Side-chain edits in a minibinder for a phage gp6-like head-tail connector protein

The surface this binder covers is mostly helical, with nonpolar side chains lying among charged and polar ones. It belongs to a phage gp6-like head-tail connector protein from Lactobacillaceae.

Target sequence: MNDNQVKSLLTEFKARMSIYHSSEDAELENMLQASYDAVKRMTGVSDITNNQFKELIIERTRYVYNDQAEFFEDNFLSTIIGLNLQAYGEGDDDNG

Starting minibinder, 63 residues: MTRAERFAIMEKLYKLLKEFRRSSGERQREVFRKIEEVMRENPFLKEIPFLQDGYEEAKRVVQ

In silico complex, binder last:
Amino acid sequence: MNDNQVKSLLTEFKARMSIYHSSEDAELENMLQASYDAVKRMTGVSDITNNQFKELIIERTRYVYNDQAEFFEDNFLSTIIGLNLQAYGEGDDDNG
Amino acid sequence: MTRAERFAIMEKLYKLLKEFRRSSGERQREVFRKIEEVMRENPFLKEIPFLQDGYEEAKRVVQ
């Protein structure tokens, strides 16, 4: 992600979590970047303007922040696989 | 193969890979054998980097 994208996600994430201070900003940016990398790998999507992709980044970061990271993938598995199929397996069906 | 069938197979493999990472010893080897069967029966999975990479990692652990 570029700096503008990270700052935008940080602002949105802090609003969702009701975080009104800046003392964790660097840590949160690192979490958001880590979530971007993880979701990109899982889905094959890199386009931050894709709303489902952006939502997965924010939600993964929320799960990590709340010490619930191990539940993220199960709770969002259908979305992750759906985006993955869109990115990698969109071609014609094989009949055999 | 339909999109719904591909979705179900990908979900199955993903859950097996997760169980593999949570397990050890005999259980881990049993889970790996199930992973191998899914990969063998469903060649399209080799073209999905996230899942193929997970399989290769699991394979290295059991060797």

Each mutant carries one binder edit and is compared with the parent, the best design so far. All structures and binding effects are computed estimates that experiments would have to confirm.

1. Does changing Lys18 to Asn, in the binder's first helix, help, hurt or make no difference? Prediction: it makes little difference. Lysine only grazes target Glu70, Glu73 and Asp74. Asparagine forms a hydrogen bond to Asp74, but this brings no evident advantage, and the parent stays.

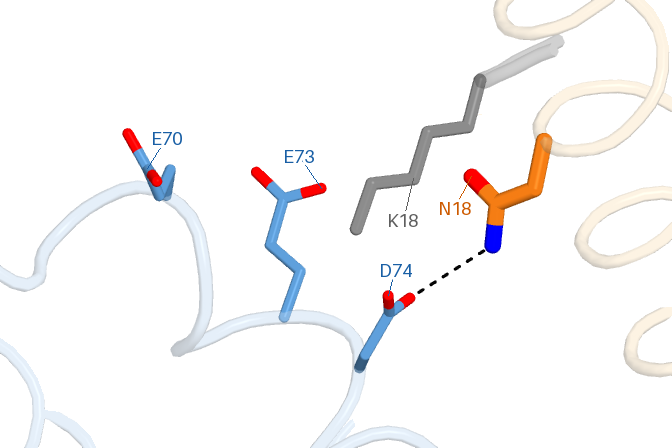
Lys18 to Asn, with the old side chain gray, the new one orange, and target Glu70, Glu73 and Asp74 blue. Only one of the repeated predictions is pictured each time, with dashes for its possible hydrogen bonds; the discussion ignores those that don't recur across predictions.

2. Is Phe50 to Glu, in the fourth helix, likely to harm binding? Prediction: yes, it is likely harmful. The phenyl ring rests against target Met42, whereas the mutant cannot be placed reliably on the target. A charged carboxylate is probably a poor partner for that nonpolar side chain.

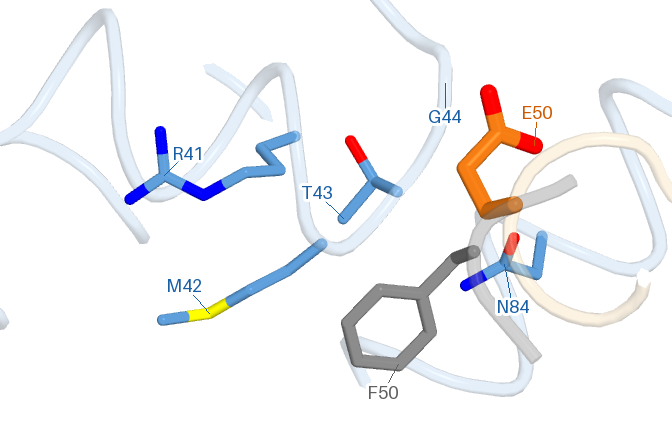
Phe50 to Glu, with target Arg41, Met42 and Asn84.

3. Could you say whether Met1 to His, at the binder's amino terminus, is a favorable change? Prediction: it is neither favorable nor harmful. Methionine brushes target Asp94, and histidine brushes target Gly96, so neither seems to contribute much. Binder Lys18 also settles against target Asp74, but the edit is not kept.

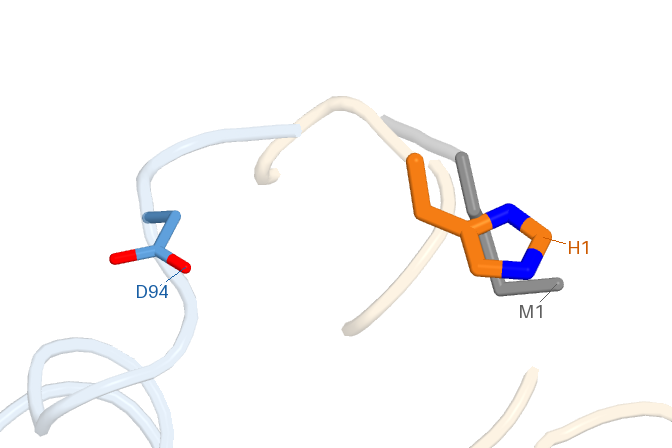
Met1 to His, with target Asp94.

4. Will Phe7 to Leu, in the first helix, let the binder engage the target more strongly? Prediction: no, far less strongly. Phenylalanine lies across target Ser78, Ile81 and Leu85, and the mutant has no dependable bound structure. Leucine is hydrophobic too, which suggests that the ring's size and shape matter here.

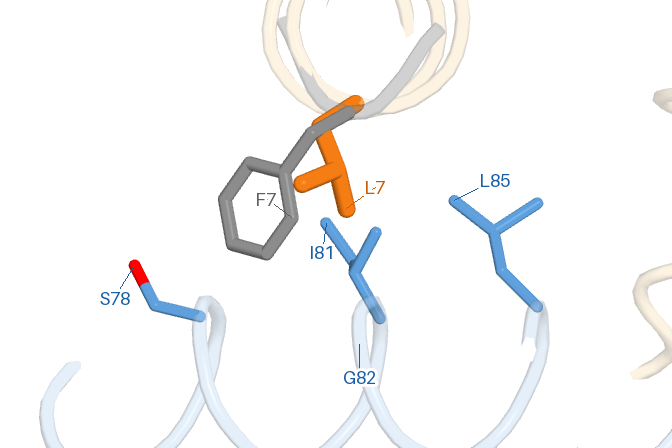
Phe7 to Leu, with target Ser78, Ile81 and Leu85.

5. Claim: the Met10 to His mutant and the parent bind about equally. True or false? Prediction: false; the mutant binds worse. From the first helix, methionine reaches target Ile81, Asn84 and Leu85. The mutant's placement is uncertain, but a rigid, polar imidazole plausibly fits this largely nonpolar patch less well than a flexible thioether chain.

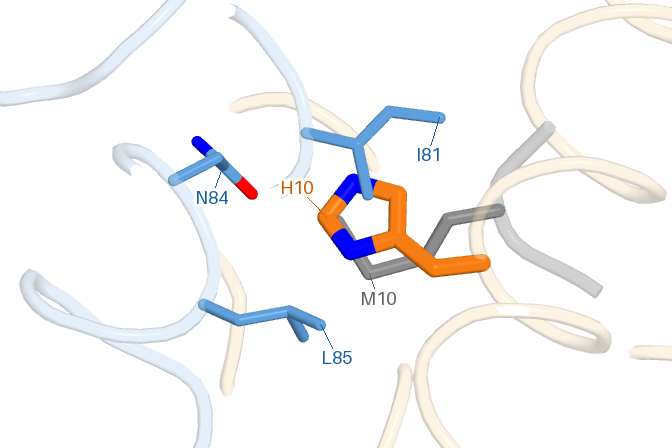
Met10 to His, with target Ile81, Asn84 and Leu85.

6. Where does the Lys18 to Ser mutant land relative to the parent? Prediction: above it. Lysine's glancing contacts with target Glu70, Glu73 and Asp74 give way to a small side chain with no persistent target partner. The contacts do not explain the gain. Ser18 is carried forward in the new parent.

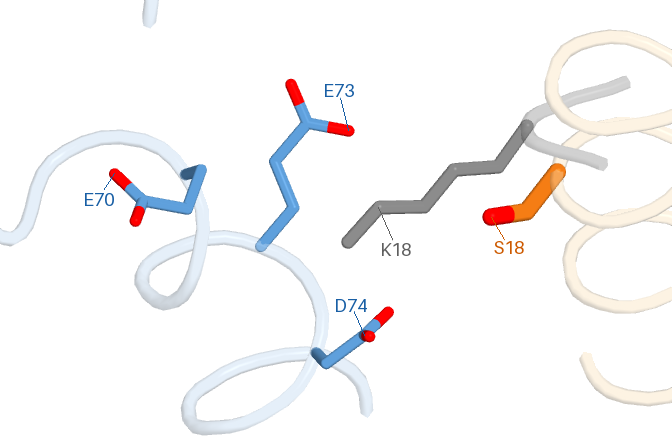
Lys18 to Ser, with target Glu70, Glu73 and Asp74.

7. How would you rate Phe50 to Ser: helpful, harmful or neutral? Prediction: harmful. Serine replaces the ring's packing against target Met42 with hydrogen bonds to that residue's backbone and to target Asn84. These bonds, which compete with water, apparently cannot make up for the lost nonpolar contact.

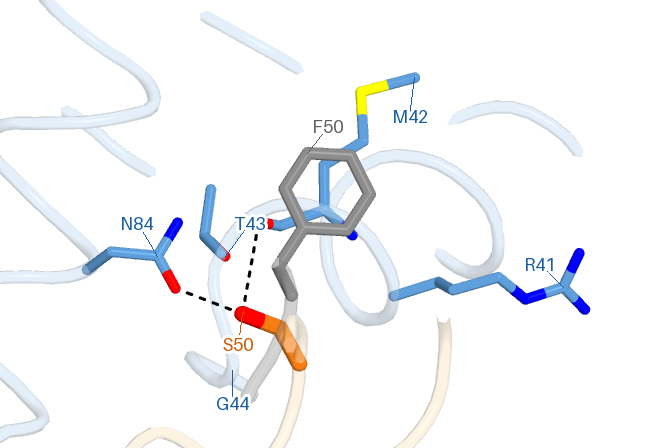
Phe50 to Ser, with target Arg41, Met42 and Asn84.

8. Is Phe7 to Asn likely to be harmful to binding? Prediction: yes, and by a large margin. Without the ring that spans target Ser78, Ile81 and Leu85, no trustworthy binding arrangement emerges. A short, polar amide presumably does little to cover the isoleucine and leucine.

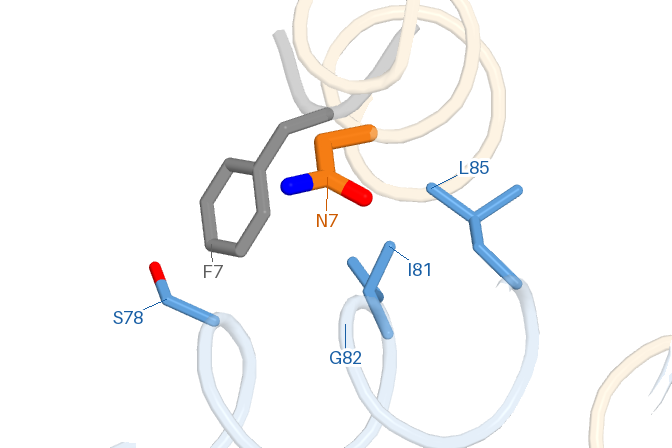
Phe7 to Asn, with target Ser78, Ile81 and Leu85.

9. Would you call Glu11 to Leu, in the first helix, a favorable change? Prediction: no, it is unfavorable. Glutamate leans on target Ile81 in this parent, while leucine meets target Leu77 instead. Pairing two leucines looks chemically reasonable, so the switch of partners leaves the loss unexplained.

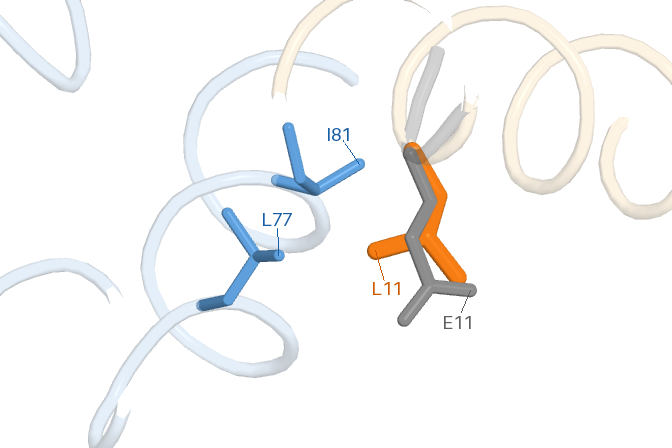
Glu11 to Leu, with target Leu77 and Ile81.

10. Will Pro49 to Leu, in the fourth helix, make the binder hold the target more strongly? Prediction: yes, more strongly. Proline sits against target Tyr88, whereas leucine only skims target Arg41. Elsewhere, binder Tyr14 gains a hydrogen bond to target Asp74, binder Glu47 meets Tyr88, and binder Phe50 reaches target Ile80, although binder Glu11 leaves target Ile81. The benefit may come from a resettling of the interface once proline's backbone constraint is gone. Leu49 joins Ser18 in the parent.

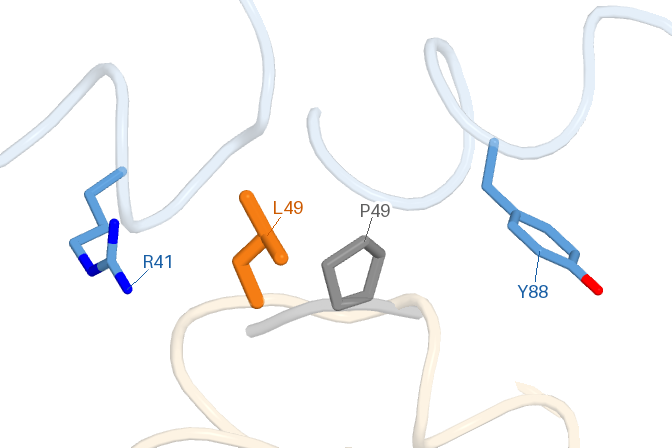
Pro49 to Leu, with target Arg41 and Tyr88.

11. Claim: changing Arg3 to Glu, in the first helix, leaves binding about the same. True or false? Prediction: false; the mutant binds worse. Arginine donates a hydrogen bond to the backbone of target Gly82 and lies along target Leu85. Glutamate hardly reaches Leu85, and binder Tyr14 loses its hydrogen bond to target Glu73. One likely reason is that a carboxylate cannot donate a hydrogen bond to a backbone carbonyl.

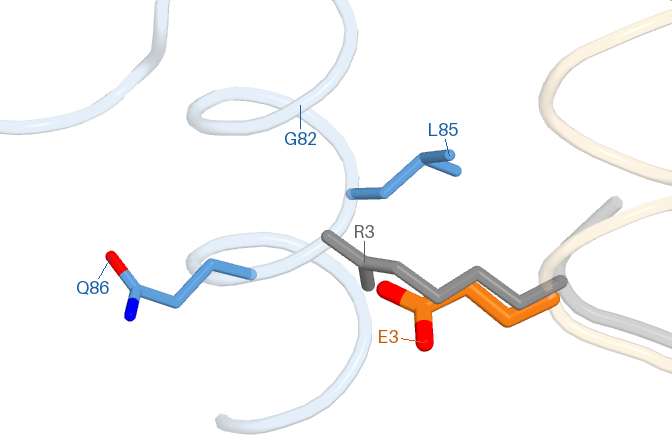
Arg3 to Glu, with target Gly82, Leu85 and Gln86.

12. Where does Ile48 to Tyr, in the loop before the fourth helix, place the mutant relative to the parent? Prediction: far below it. Isoleucine contacts target Tyr88, and tyrosine adds target Asn84 and Leu85, while binder Arg6 gains a hydrogen bond to the backbone of target Asp93. However, binder Glu47 and Phe50 lose their respective contacts with target Tyr88 and Ile80. The bulkier ring may win its contacts by displacing its neighbors.

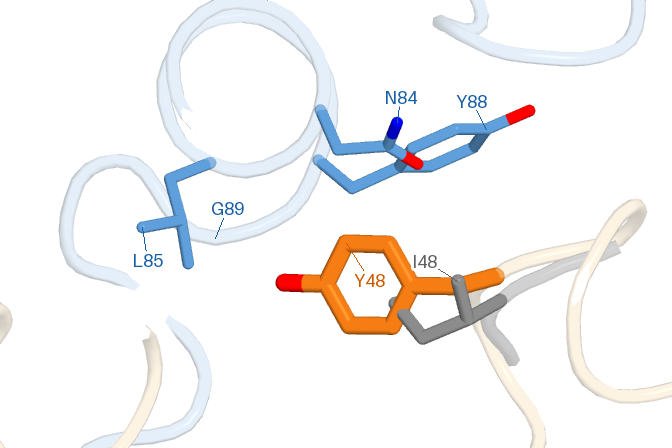
Ile48 to Tyr, with target Asn84, Leu85 and Tyr88.

13. Does Phe50 to Trp help, hurt or leave binding unchanged? Prediction: it helps greatly. Phenylalanine touches target Met42 and Ile80. Tryptophan keeps both, extends to target Glu73, Leu77 and Ile81, and forms a hydrogen bond to Glu73. Binder Tyr14 gives up its own bond to Glu73 but packs against target Asp74, and binder Leu49 closes on target Arg41. The indole seems to suit this site by combining a wider nonpolar face with an NH donor. Trp50 is carried forward.

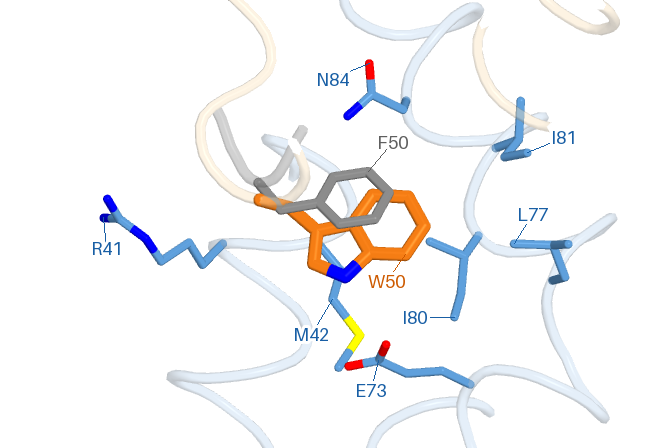
Phe50 to Trp, with target Met42, Glu73, Leu77, Ile80 and Ile81.

14. Is Tyr14 to Ile, in the first helix, likely to harm binding? Prediction: yes, severely. Tyrosine lies against target Glu73, Asp74 and Leu77, with hydrogen bonds to both the side chain and backbone of Asp74. Isoleucine offers only nonpolar contact with target Leu77 and Ile81. Binder Ile48 and Leu49 also part from target Asn84 and Arg41, respectively, and binder Trp50 loses its bond to Glu73, suggesting that the tyrosine helps seat the wider interface.

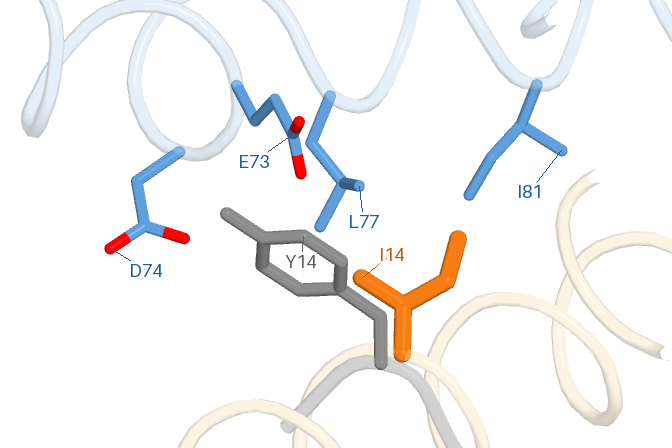
Tyr14 to Ile, with target Glu73, Asp74, Leu77 and Ile81.

15. Could you say whether Arg3 to Gln favors binding? Prediction: it is about neutral. In this parent, arginine rests on target Leu85 and forms hydrogen bonds to the backbone of target Gly82 and Leu85. Glutamine retains only the bond to Leu85. Given the result with glutamate, a donor may be enough here even without a positive charge. The parent keeps Arg3.

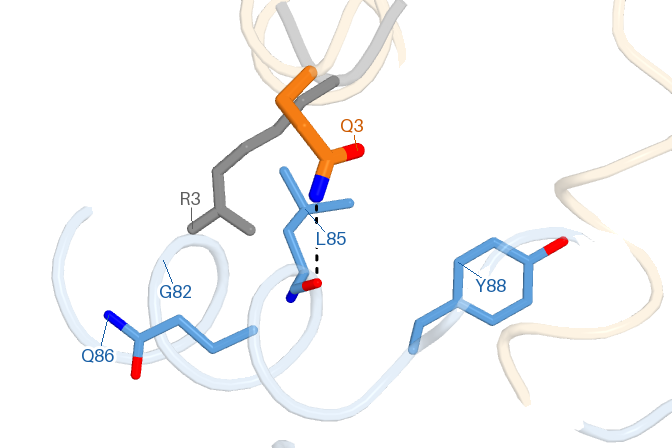
Arg3 to Gln, with target Gly82, Leu85 and Gln86.

16. Will Tyr14 to Val let the binder engage the target more strongly? Prediction: no, much less strongly. Valine touches only target Leu77, giving up target Glu73 and both hydrogen bonds to target Asp74. Binder Ile48, Leu49 and Trp50 lose the same contacts as they do with isoleucine. Both branched side chains lack tyrosine's reach and hydroxyl, which probably accounts for their shared outcome.

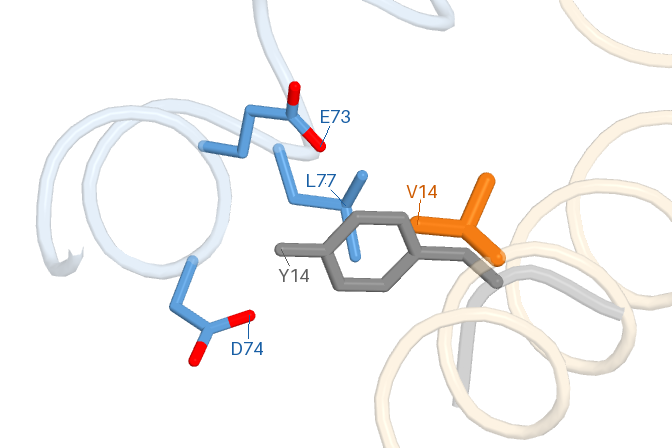
Tyr14 to Val, with target Glu73, Asp74 and Leu77.

17. Claim: the Phe7 to Ile mutant binds about as well as the parent. True or false? Prediction: false; it binds worse. Isoleucine keeps contact with target Ile81 and Leu85 but misses target Ser78. Binder Arg6 gains a hydrogen bond to the backbone of target Asp93, and binder Glu11 returns to Ile81, yet these do not appear to compensate for losing the broad ring.

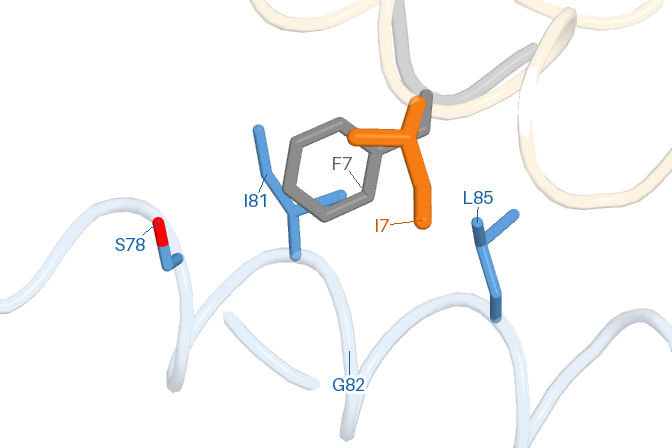
Phe7 to Ile, with target Ser78, Ile81 and Leu85.

The best design of the series combines Lys18 to Ser, Pro49 to Leu and Phe50 to Trp. It is predicted to bind far better than the starting design, and its interface is modelled with confidence.

Final sequence: MTRAERFAIMEKLYKLLSEFRRSSGERQREVFRKIEEVMRENPFLKEILWLQDGYEEAKRVVQ

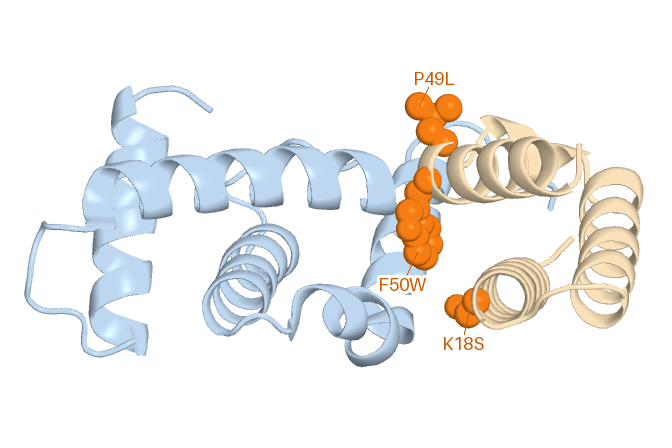
The final complex, with the target pale blue, the binder pale orange, and binder Ser18, Leu49 and Trp50 as orange spheres.

The predictions favor a binder that covers the target's helical face from Glu73 to Leu85 with three aromatic side chains. Binder Phe7 spans target Ser78, Ile81 and Leu85. Binder Tyr14 covers target Leu77 while bonding to target Asp74, and binder Trp50 bridges target Met42 and the nonpolar face while bonding to target Glu73.

Around these, the favored binder has a flexible, nonpolar methionine at position 10, a hydrogen-bond donor such as arginine or glutamine at 3, isoleucine at 48 and leucine at 49. Glutamate at 11 and serine at 18 are preferred for reasons the contacts do not reveal. Binder Asp53 forms a salt bridge with target Arg41, though no mutant tests its worth. The predictions argue against smaller aliphatic or polar replacements for the aromatic rings, glutamate at 3, histidine at 10 and bulky tyrosine at 48, even where an edit adds new contacts of its own.